# Side chains at the interface of a minibinder and a tail fiber assembly protein

The target, a tail fiber assembly protein from Enterobacteriaceae: MSEIYFYSFESKAFYAGSMREVYKSAGSWPKDAIEINETLYQNLLKGQEEGRVITPDASGQPQLSEPPKPSPEELMAQTERIRAELLKEANARITPLQDADELGIAYTDEKEMLTCWKRYRVMLNRLDLSKAPDIEWPEKPQ

The starting design, an 88-residue minibinder: MEEYKKEFRELLSEAEEYFREALKKGYPLREVLEALDDFKRRFRRIYREAKRKADIEESRRIFDKQYNQFLILYKALEKVEKKEEEKQ

Structure prediction before any mutation:
């Protein structure tokens, strides 16, 4: 027996019909719930996993569409966020190694790793982000 | 890169099968919430691994949609459990 599903464009989420009373008790059942059968549910889910988006068709039913292409500004912003995350990680790795080195108690492998992480951080800061999305990311130290 | 997408798909399928079975057989609410917590941790682990490979934006986009799906269900179940505890 097939499960009945619902989709809400407002929340951008699927709802299993068998969970309807749970959602209603919690006050989170969507007002714009659109009934879909299990086959459509599975197709929409798979398409989202592949990066496609769900948009209404002419009758208001959910369908898969290709996402809009990001603008050059959006691509650069995405690339800046990636660099920021990598820099945050590098700083977190460097701090304890640098403390040990400054105290004169760093082991040889810690000094080597500190140098590798500092080099990586320098390379990240020197990236030309205007070439996004074609960025040659430096390899993380091991 | 495709490895983390496969892992997300398989984990989502596993979670959906679990919740379908749990509702059909009437699993205890506490057990269902523990399973949700486990699935949430496993999704976050896959996301961290994808992030380390510098393909963060694509994986973040996919993860956010799947995570939103589980968050909505998780919050609903959490509210129902809290209401049941208040009746005691």
């Amino acid at each position: 027996m097939s499960e009945i599903y619902f989709y809400s464009f407002e929340s951008k989420a699927f709802y299993a019909g068998s969970m309807r009373e749970v959602y209603k008790s919690a006050g989170s059942w969507p007002k714009d719930a659109i009934e879909i059968n299990e086959t459509l549910y599975q197709n929409l889910l798979k398409g989202q996993e592949e990066g496609r988006v769900i948009t209404p068709d002419a009758s208001g039913q959910p369908q898969l569409s290709e996402p809009p292409k990001p603008s050059p500004e959006e691509l650069m912003a995405q690339t800046e966020r990636i660099r920021a995350e990598l820099l945050k990680e590098a700083n977190a790795r460097i701090t304890p190694l640098q403390d040990a080195d400054e105290l004169g108690i760093a082991y040889t492998d810690e000094k080597e790793m500190l140098t590798c992480w500092k080099r990586y951080r320098v390379m990240l800061n020197r990236l030309d982000l205007s070439k996004a999305p074609d960025i040659e990311w430096p390899e993380k130290p091991q | 890169m495709e490895e983390y997408k496969k892992e997300f798909r398989e984990l989502l399928s596993e979670a959906e099968e679990y919740f379908r079975e749990a509702l059909k057989k009437g699993y205890p609410l506490r057990e269902v919430l523990e399973a949700l917590d486990d699935f949430k941790r496993r999704f976050r682990r896959i996301y961290r691994e994808a992030k380390r490979k510098a393909d963060i934006e694509e994986s973040r986009r996919i993860f956010d949609k799947q995570y939103n799906q589980f968050l909505i269900l998780y919050k609903a179940l959490e509210k129902v459990e809290k209401k049941e505890e208040e009746k005691q």

The site spanned a target strand carrying Ala13, Phe14 and Tyr15, and helical stretches around Tyr23, Glu49 and Arg81. The binder lay across it mainly with its third helix, helped by its first. All structures and binding effects described here came from computation, and none was measured. Each mutant was built from, and compared with, the best design so far, called the incumbent.

## Along the binder's third helix

The first mutant changed alanine 76 to tryptophan and was predicted to bind far more weakly than the incumbent. Ala76 had rested against target Tyr23, whereas the mutant yielded no reliable bound structure. Alanine lets a helix lie very close to an aromatic ring, and the large indole probably did not fit that gap.

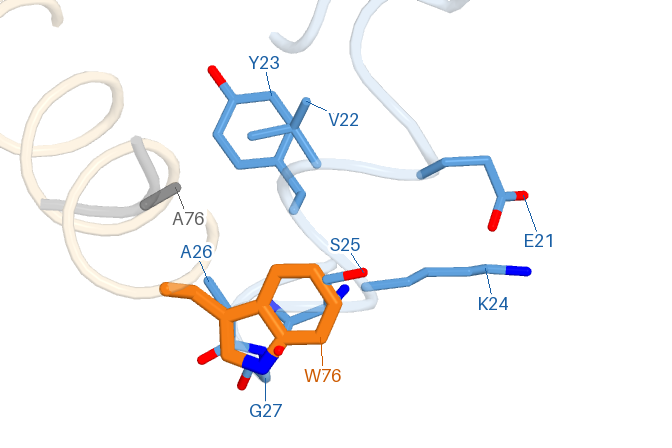
Alanine 76 to tryptophan, overlaid on the earlier pose near target Val22, Tyr23 and Ala26, with the old side chain gray, the new one orange and target residues blue. Throughout, dashed lines are the polar contacts of just the one model drawn; the discussion ignores those that don't recur across predictions.

With isoleucine 56 changed to tyrosine, affinity in silico was on par with the incumbent. Ile56 had packed against target Ile82, which the tyrosine only grazed, while binder Val80 picked up a contact with target Ser25. The position seemed to have room for a ring but little use for one, and Ile56 stayed.

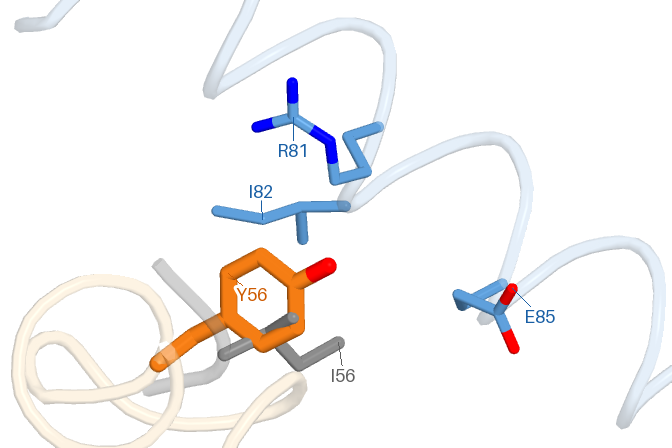
Isoleucine 56 to tyrosine, beside target Arg81, Ile82 and Glu85.

A mutant combining glutamate 57 to aspartate with glutamine 66 to lysine performed far worse against the target in the prediction. Glu57 had leaned on target Gln78 and formed a salt bridge with Arg81, and Gln66 had brushed target Glu49. Aspartate keeps the charge with less reach, and lysine might have paired with Glu49, yet no dependable complex emerged. Neither mutation could be blamed alone.

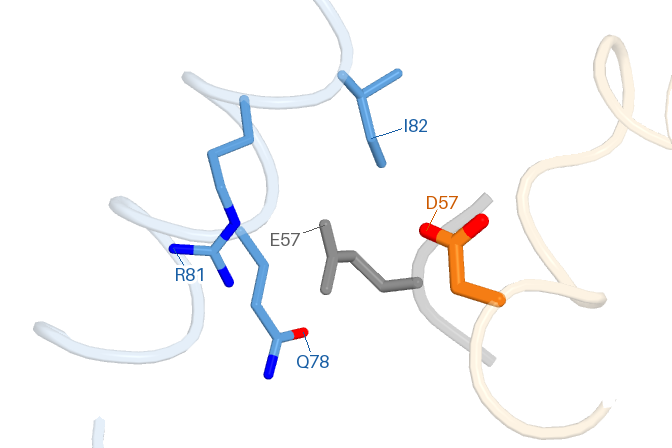
Glutamate 57 to aspartate, overlaid on the earlier pose near target Gln78, Arg81 and Ile82.

After glutamine 69 was changed to arginine, computed binding was far worse than the incumbent's. Gln69 had sat against target Ala13 and Phe14 and hydrogen-bonded to the Phe14 backbone. The arginine mutant had no convincing placement, suggesting that a longer, charged side chain was hard to accommodate against this strand.

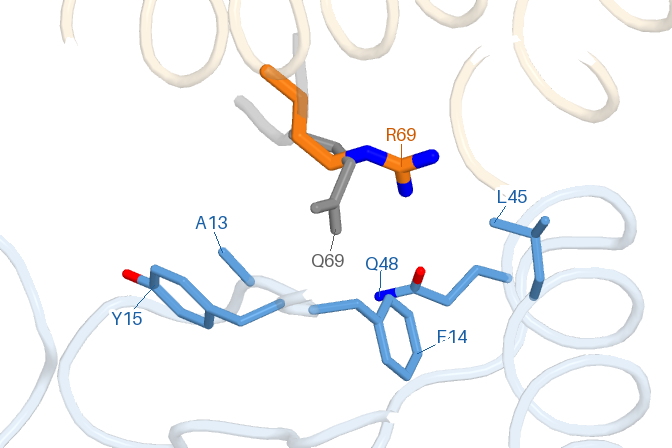
Glutamine 69 to arginine, with target Ala13, Phe14, Tyr15, Leu45 and Gln48.

Isoleucine 72 to valine, together with lysine 79 to tyrosine, gave a far worse predicted binder. Ile72 had contacted target Tyr15 and Tyr23, and Lys79 had lain against target Ala26. The mutant's position on the target was uncertain. Valine removes a carbon from between the aromatic rings and tyrosine puts a rigid ring in place of a flexible chain, so either could have mattered.

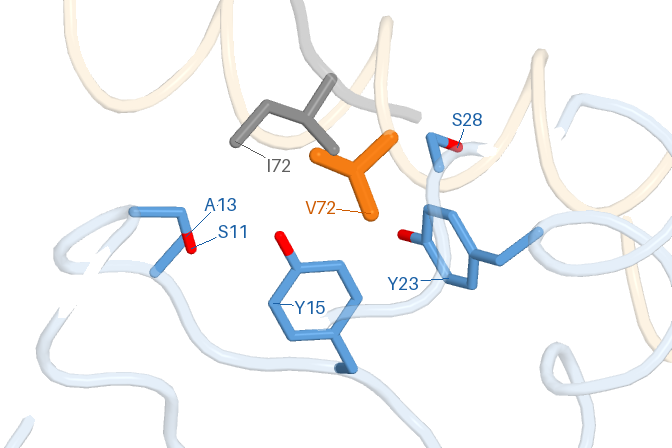
Isoleucine 72 to valine, overlaid on the earlier pose near target Ala13, Tyr15 and Tyr23.

## Around target Gln48, Glu49 and Arg81

The mutant carrying arginine 9 to glutamine and arginine 60 to phenylalanine was expected to bind far more weakly than the incumbent. Arg9 had only skimmed target Glu49, and Arg60 had sat near the like charge of target Arg81. Removing that repulsion looked reasonable, but no trustworthy complex resulted. The old contacts did not readily explain so large a loss.

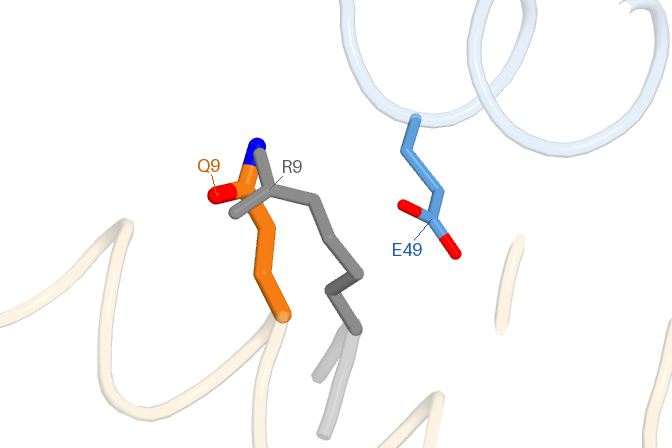
Arginine 9 to glutamine, overlaid on the earlier pose beside target Glu49.

When arginine 9 to glutamine was paired with glutamate 57 to leucine, affinity in silico fell far below the incumbent's. Leucine could not reproduce the salt bridge to target Arg81, and again the binder had no reliable placement. The mutation shared with the previous mutant raised the possibility that Arg9 mattered more than its light contact implied, though it was never changed alone.

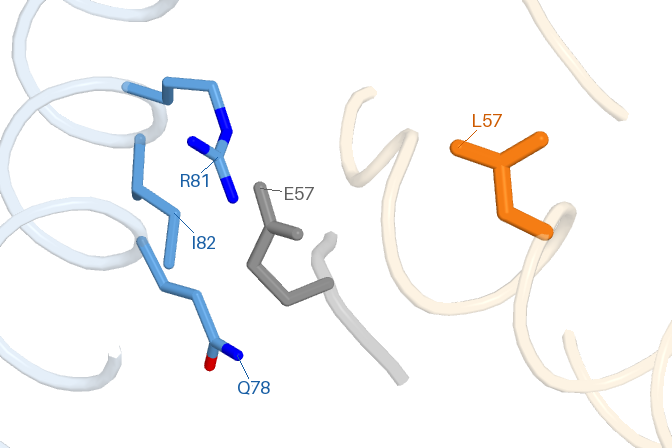
Glutamate 57 to leucine, overlaid on the earlier pose near target Gln78, Arg81 and Ile82.

The lysine 65 to valine mutant was predicted to perform far better against the target and became the incumbent. Lys65 had made only glancing contact with target Gln48, Arg52 and Val53, whereas valine packed against Gln48. Nearby, binder Ile56 gained contact with target Glu85, Arg60 with Arg81, and Arg61 with Gly51. A compact, uncharged side chain probably let the helix seat more closely, and it may also have relieved repulsion from Arg52.

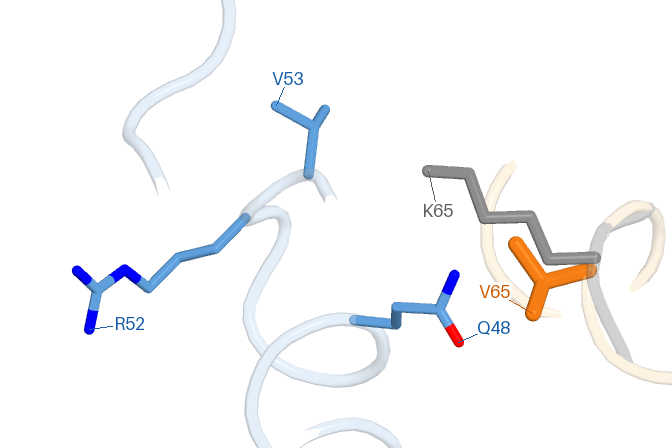
Lysine 65 to valine, beside target Gln48, Arg52 and Val53.

## The face toward target Tyr15, Tyr23 and Ala26

With Val65 now in place, modelled binding after isoleucine 72 to leucine was on par with the incumbent. Ile72 had packed against target Tyr15, while leucine lightly touched Ala13, Tyr15 and Tyr23. Binder Gln69 gave up its Ala13 contact and its bond to the Phe14 backbone, but gained a hydrogen bond to target Tyr41. The rearrangements apparently balanced out, and the mutation was not kept.

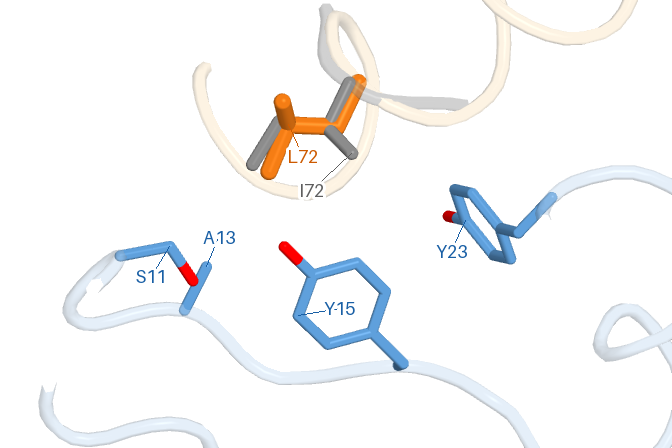
Isoleucine 72 to leucine, among target Ser11, Ala13, Tyr15 and Tyr23.

Isoleucine 72 to leucine combined with valine 80 to leucine brought no real change in predicted binding. Leu72 packed against target Tyr15 and Leu80 against Ser25 and Ala26, just as their predecessors had. Gln69 again switched its hydrogen bond to target Tyr41, Val65 reached target Leu45, and Arg9 lost its packing against Glu49. Both positions seemed to tolerate these conservative swaps, but the incumbent stood.

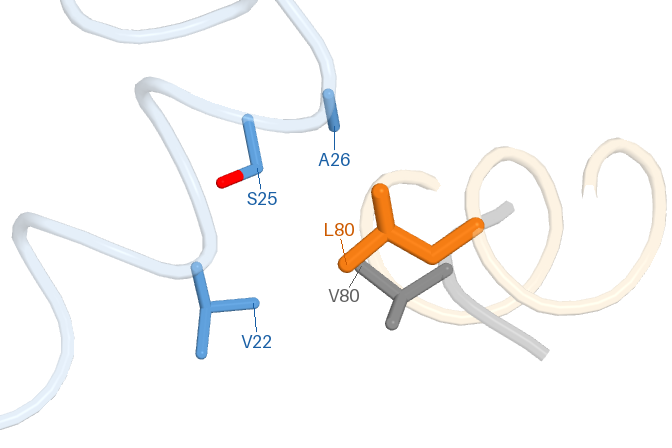
Valine 80 to leucine, beside target Val22, Ser25 and Ala26.

The mutant with arginine 9 to lysine and leucine 73 to aspartate was expected to bind more weakly than the incumbent. In the incumbent, Arg9 formed a salt bridge with target Glu49, but lysine held no lasting contact. Asp73 replaced leucine's packing against target Tyr23 with a hydrogen bond. The binder shifted, losing the bond from its Glu16 to target Tyr41 and the salt bridge from its Lys51 to target Glu85. Lysine's shorter reach and the cost of taking a carboxylate out of water were both plausible causes.

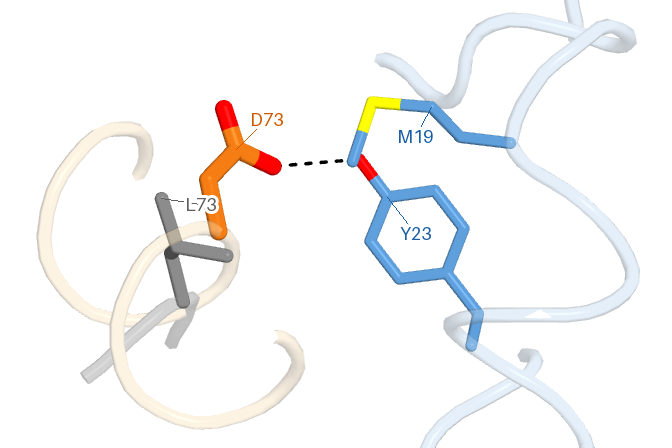
Leucine 73 to aspartate, beside target Met19 and Tyr23.

For asparagine 68 to glutamine with lysine 79 to tyrosine, affinity in silico declined steeply. Gln68 kept asparagine's hydrogen bond to the backbone of target Ser11. Tyr79 packed against target Ser25 and Ala26 but lacked lysine's bond to the Ala26 backbone. The binder moved, and its Arg9 and Glu16 lost their links to target Glu49 and Tyr41. Both mutants containing Tyr79 had now fared far worse, which cast suspicion on the ring without isolating it.

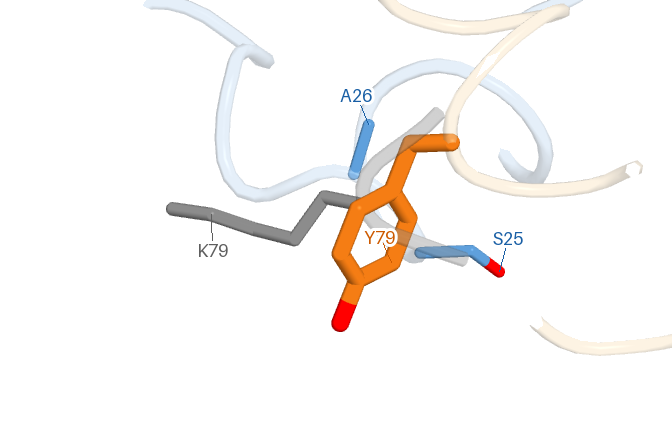
Lysine 79 to tyrosine, beside target Ser25 and Ala26.

## Across the flanks and middle of the interface

A mutant combining leucine 23 to glutamate with glutamate 57 to glutamine was predicted to perform about as well as the incumbent. Binder Leu23 had packed against target Met19, whereas glutamate merely grazed Val22. Gln57 retained none of the contacts with target Gln78, Arg81 and Ile82. The binder shifted, and its Lys5 and Arg20 formed hydrogen bonds to the target's Glu49 backbone and Ser18, perhaps in compensation. The Arg81 salt bridge therefore appeared dispensable in this setting. Neither mutation was kept.

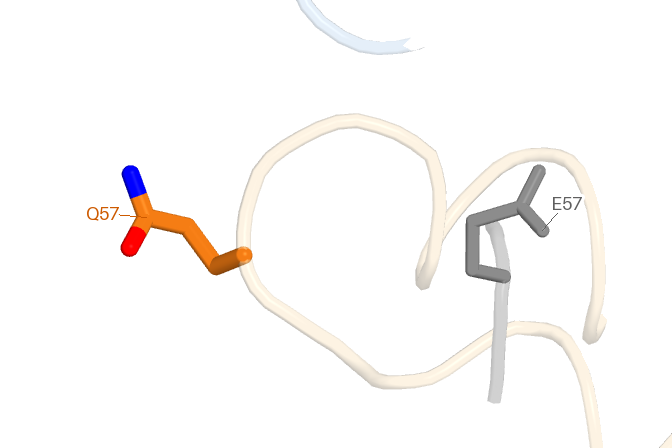
Glutamate 57 to glutamine, with the old binder overlaid on the new pose and no target residue near enough to draw.

Computed binding after glutamine 69 to tyrosine was far worse than the incumbent's. Glutamine's fit against target Ala13 and Phe14 gave way to a complex that could not be placed reliably. Arginine had done the same, yet Gln69 had traded away its backbone bond in the Leu72 mutants at no evident cost. Excess bulk was thus a likelier explanation than the loss of that one bond.

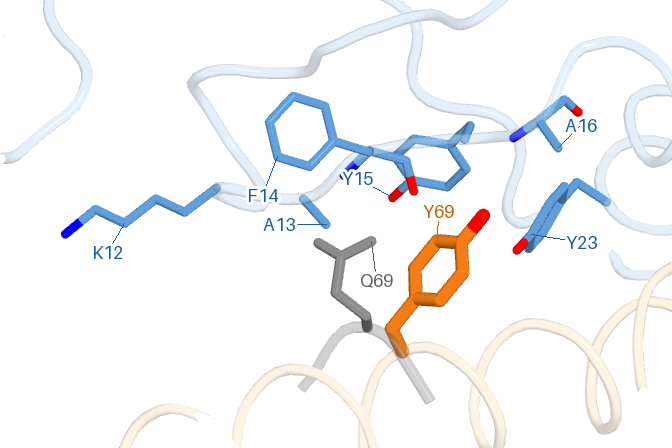
Glutamine 69 to tyrosine, overlaid on the earlier pose near target Ala13, Phe14 and Tyr15.

Glutamine 66 to tyrosine, together with valine 80 to leucine, gave a better predicted binder, and both mutations passed into the new incumbent. Gln66 had scarcely reached target Glu49, but tyrosine packed against Leu45 and Glu49 and hydrogen-bonded to Glu49. Leu80 lay against target Val22 and Ser25, where valine had met Ser25 and Ala26. Tyrosine's ring and hydroxyl suited the mixed nonpolar and acidic patch. Since Leu80 had brought no gain alongside Leu72, Tyr66 was the likelier contributor, although it was not tested alone.

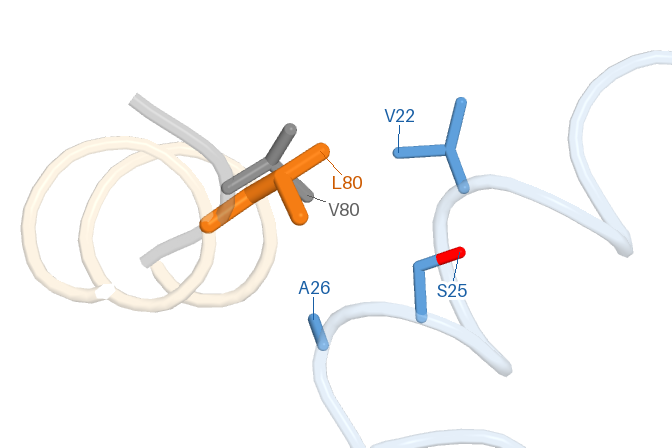
Valine 80 to leucine, with target Val22, Ser25 and Ala26.

The mutant with glutamate 57 to aspartate and alanine 76 to valine was expected to bind more weakly than this incumbent. Asp57 still touched target Gln78 but no longer reached Arg81 or Ile82. Val76 packed against target Tyr23 as alanine had, while binder Glu16 and Arg20 lost their links to target Tyr41 and Glu3. Shorter reach at 57 or extra bulk at 76 could have been responsible, the latter being consistent with the tryptophan result.

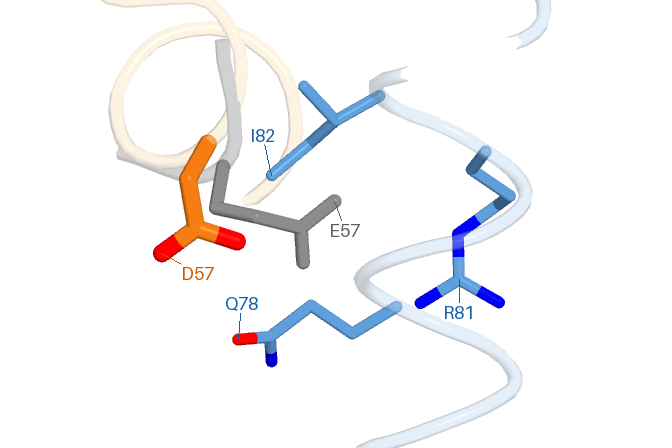
Glutamate 57 to aspartate, beside target Gln78, Arg81 and Ile82.

When isoleucine 72 to leucine was made on this newer background, affinity in silico remained on par with the incumbent. Both isomers packed against target Ala13, Tyr15 and Tyr23. Binder Glu16 lost its bond to target Tyr41 and Tyr66 its contact with Leu45, without apparent penalty. Branching seemed to matter little here, and Ile72 stayed.

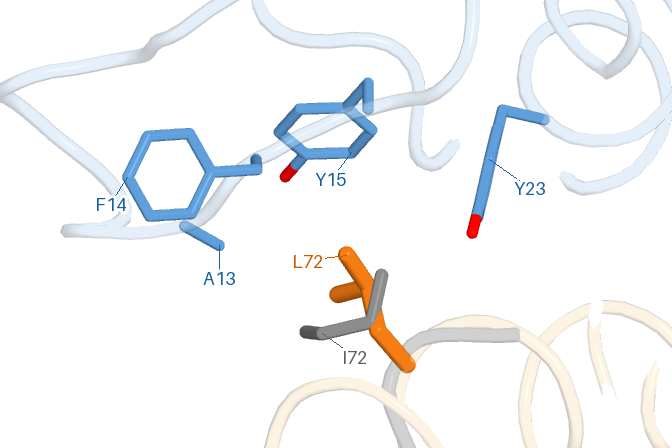
Isoleucine 72 to leucine, among target Ala13, Phe14, Tyr15 and Tyr23.

## The design and its target's preferences

The best design carried lysine 65 to valine, glutamine 66 to tyrosine and valine 80 to leucine. It was predicted to bind far better than the starting design, with a confidently modelled interface.

Its sequence: MEEYKKEFRELLSEAEEYFREALKKGYPLREVLEALDDFKRRFRRIYREAKRKADIEESRRIFDVYYNQFLILYKALEKLEKKEEEKQ

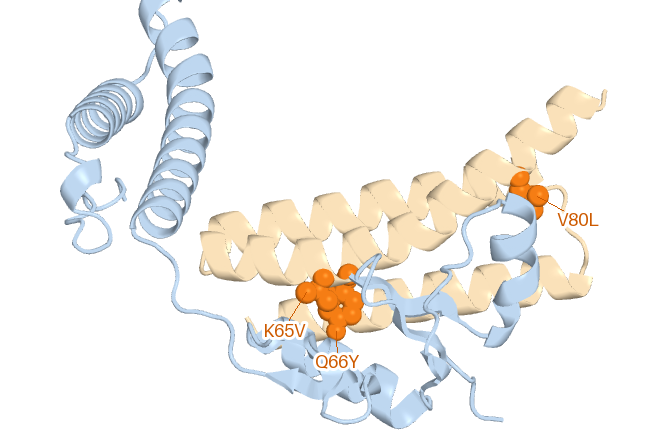
The whole final complex, with the target pale blue, the binder pale orange and the side chains that differ from the start as orange spheres.

The predictions favored a closely seated third helix. The clearest preference was for a compact, nonpolar valine at binder position 65, against target Gln48. Beside it, Tyr66 offered both packing and a hydrogen bond to the target's Leu45 and Glu49 patch. Position 69 suited glutamine against target Phe14, position 72 either isoleucine or leucine against Tyr15 and Tyr23, and position 76 a small alanine against Tyr23. Valine and leucine both served at 80.

At the edges, the models supported keeping binder Arg9 opposite target Glu49, a nonpolar Leu73, and a flexible Lys79 by target Ala26, although that evidence came only from double mutants. Glu57 was a reasonable partner for target Arg81 but did not appear essential. The predictions argued most directly against bulky side chains at 69 and 76, and more tentatively against tyrosine at 79, aspartate at 57 or 73, and replacing Arg9.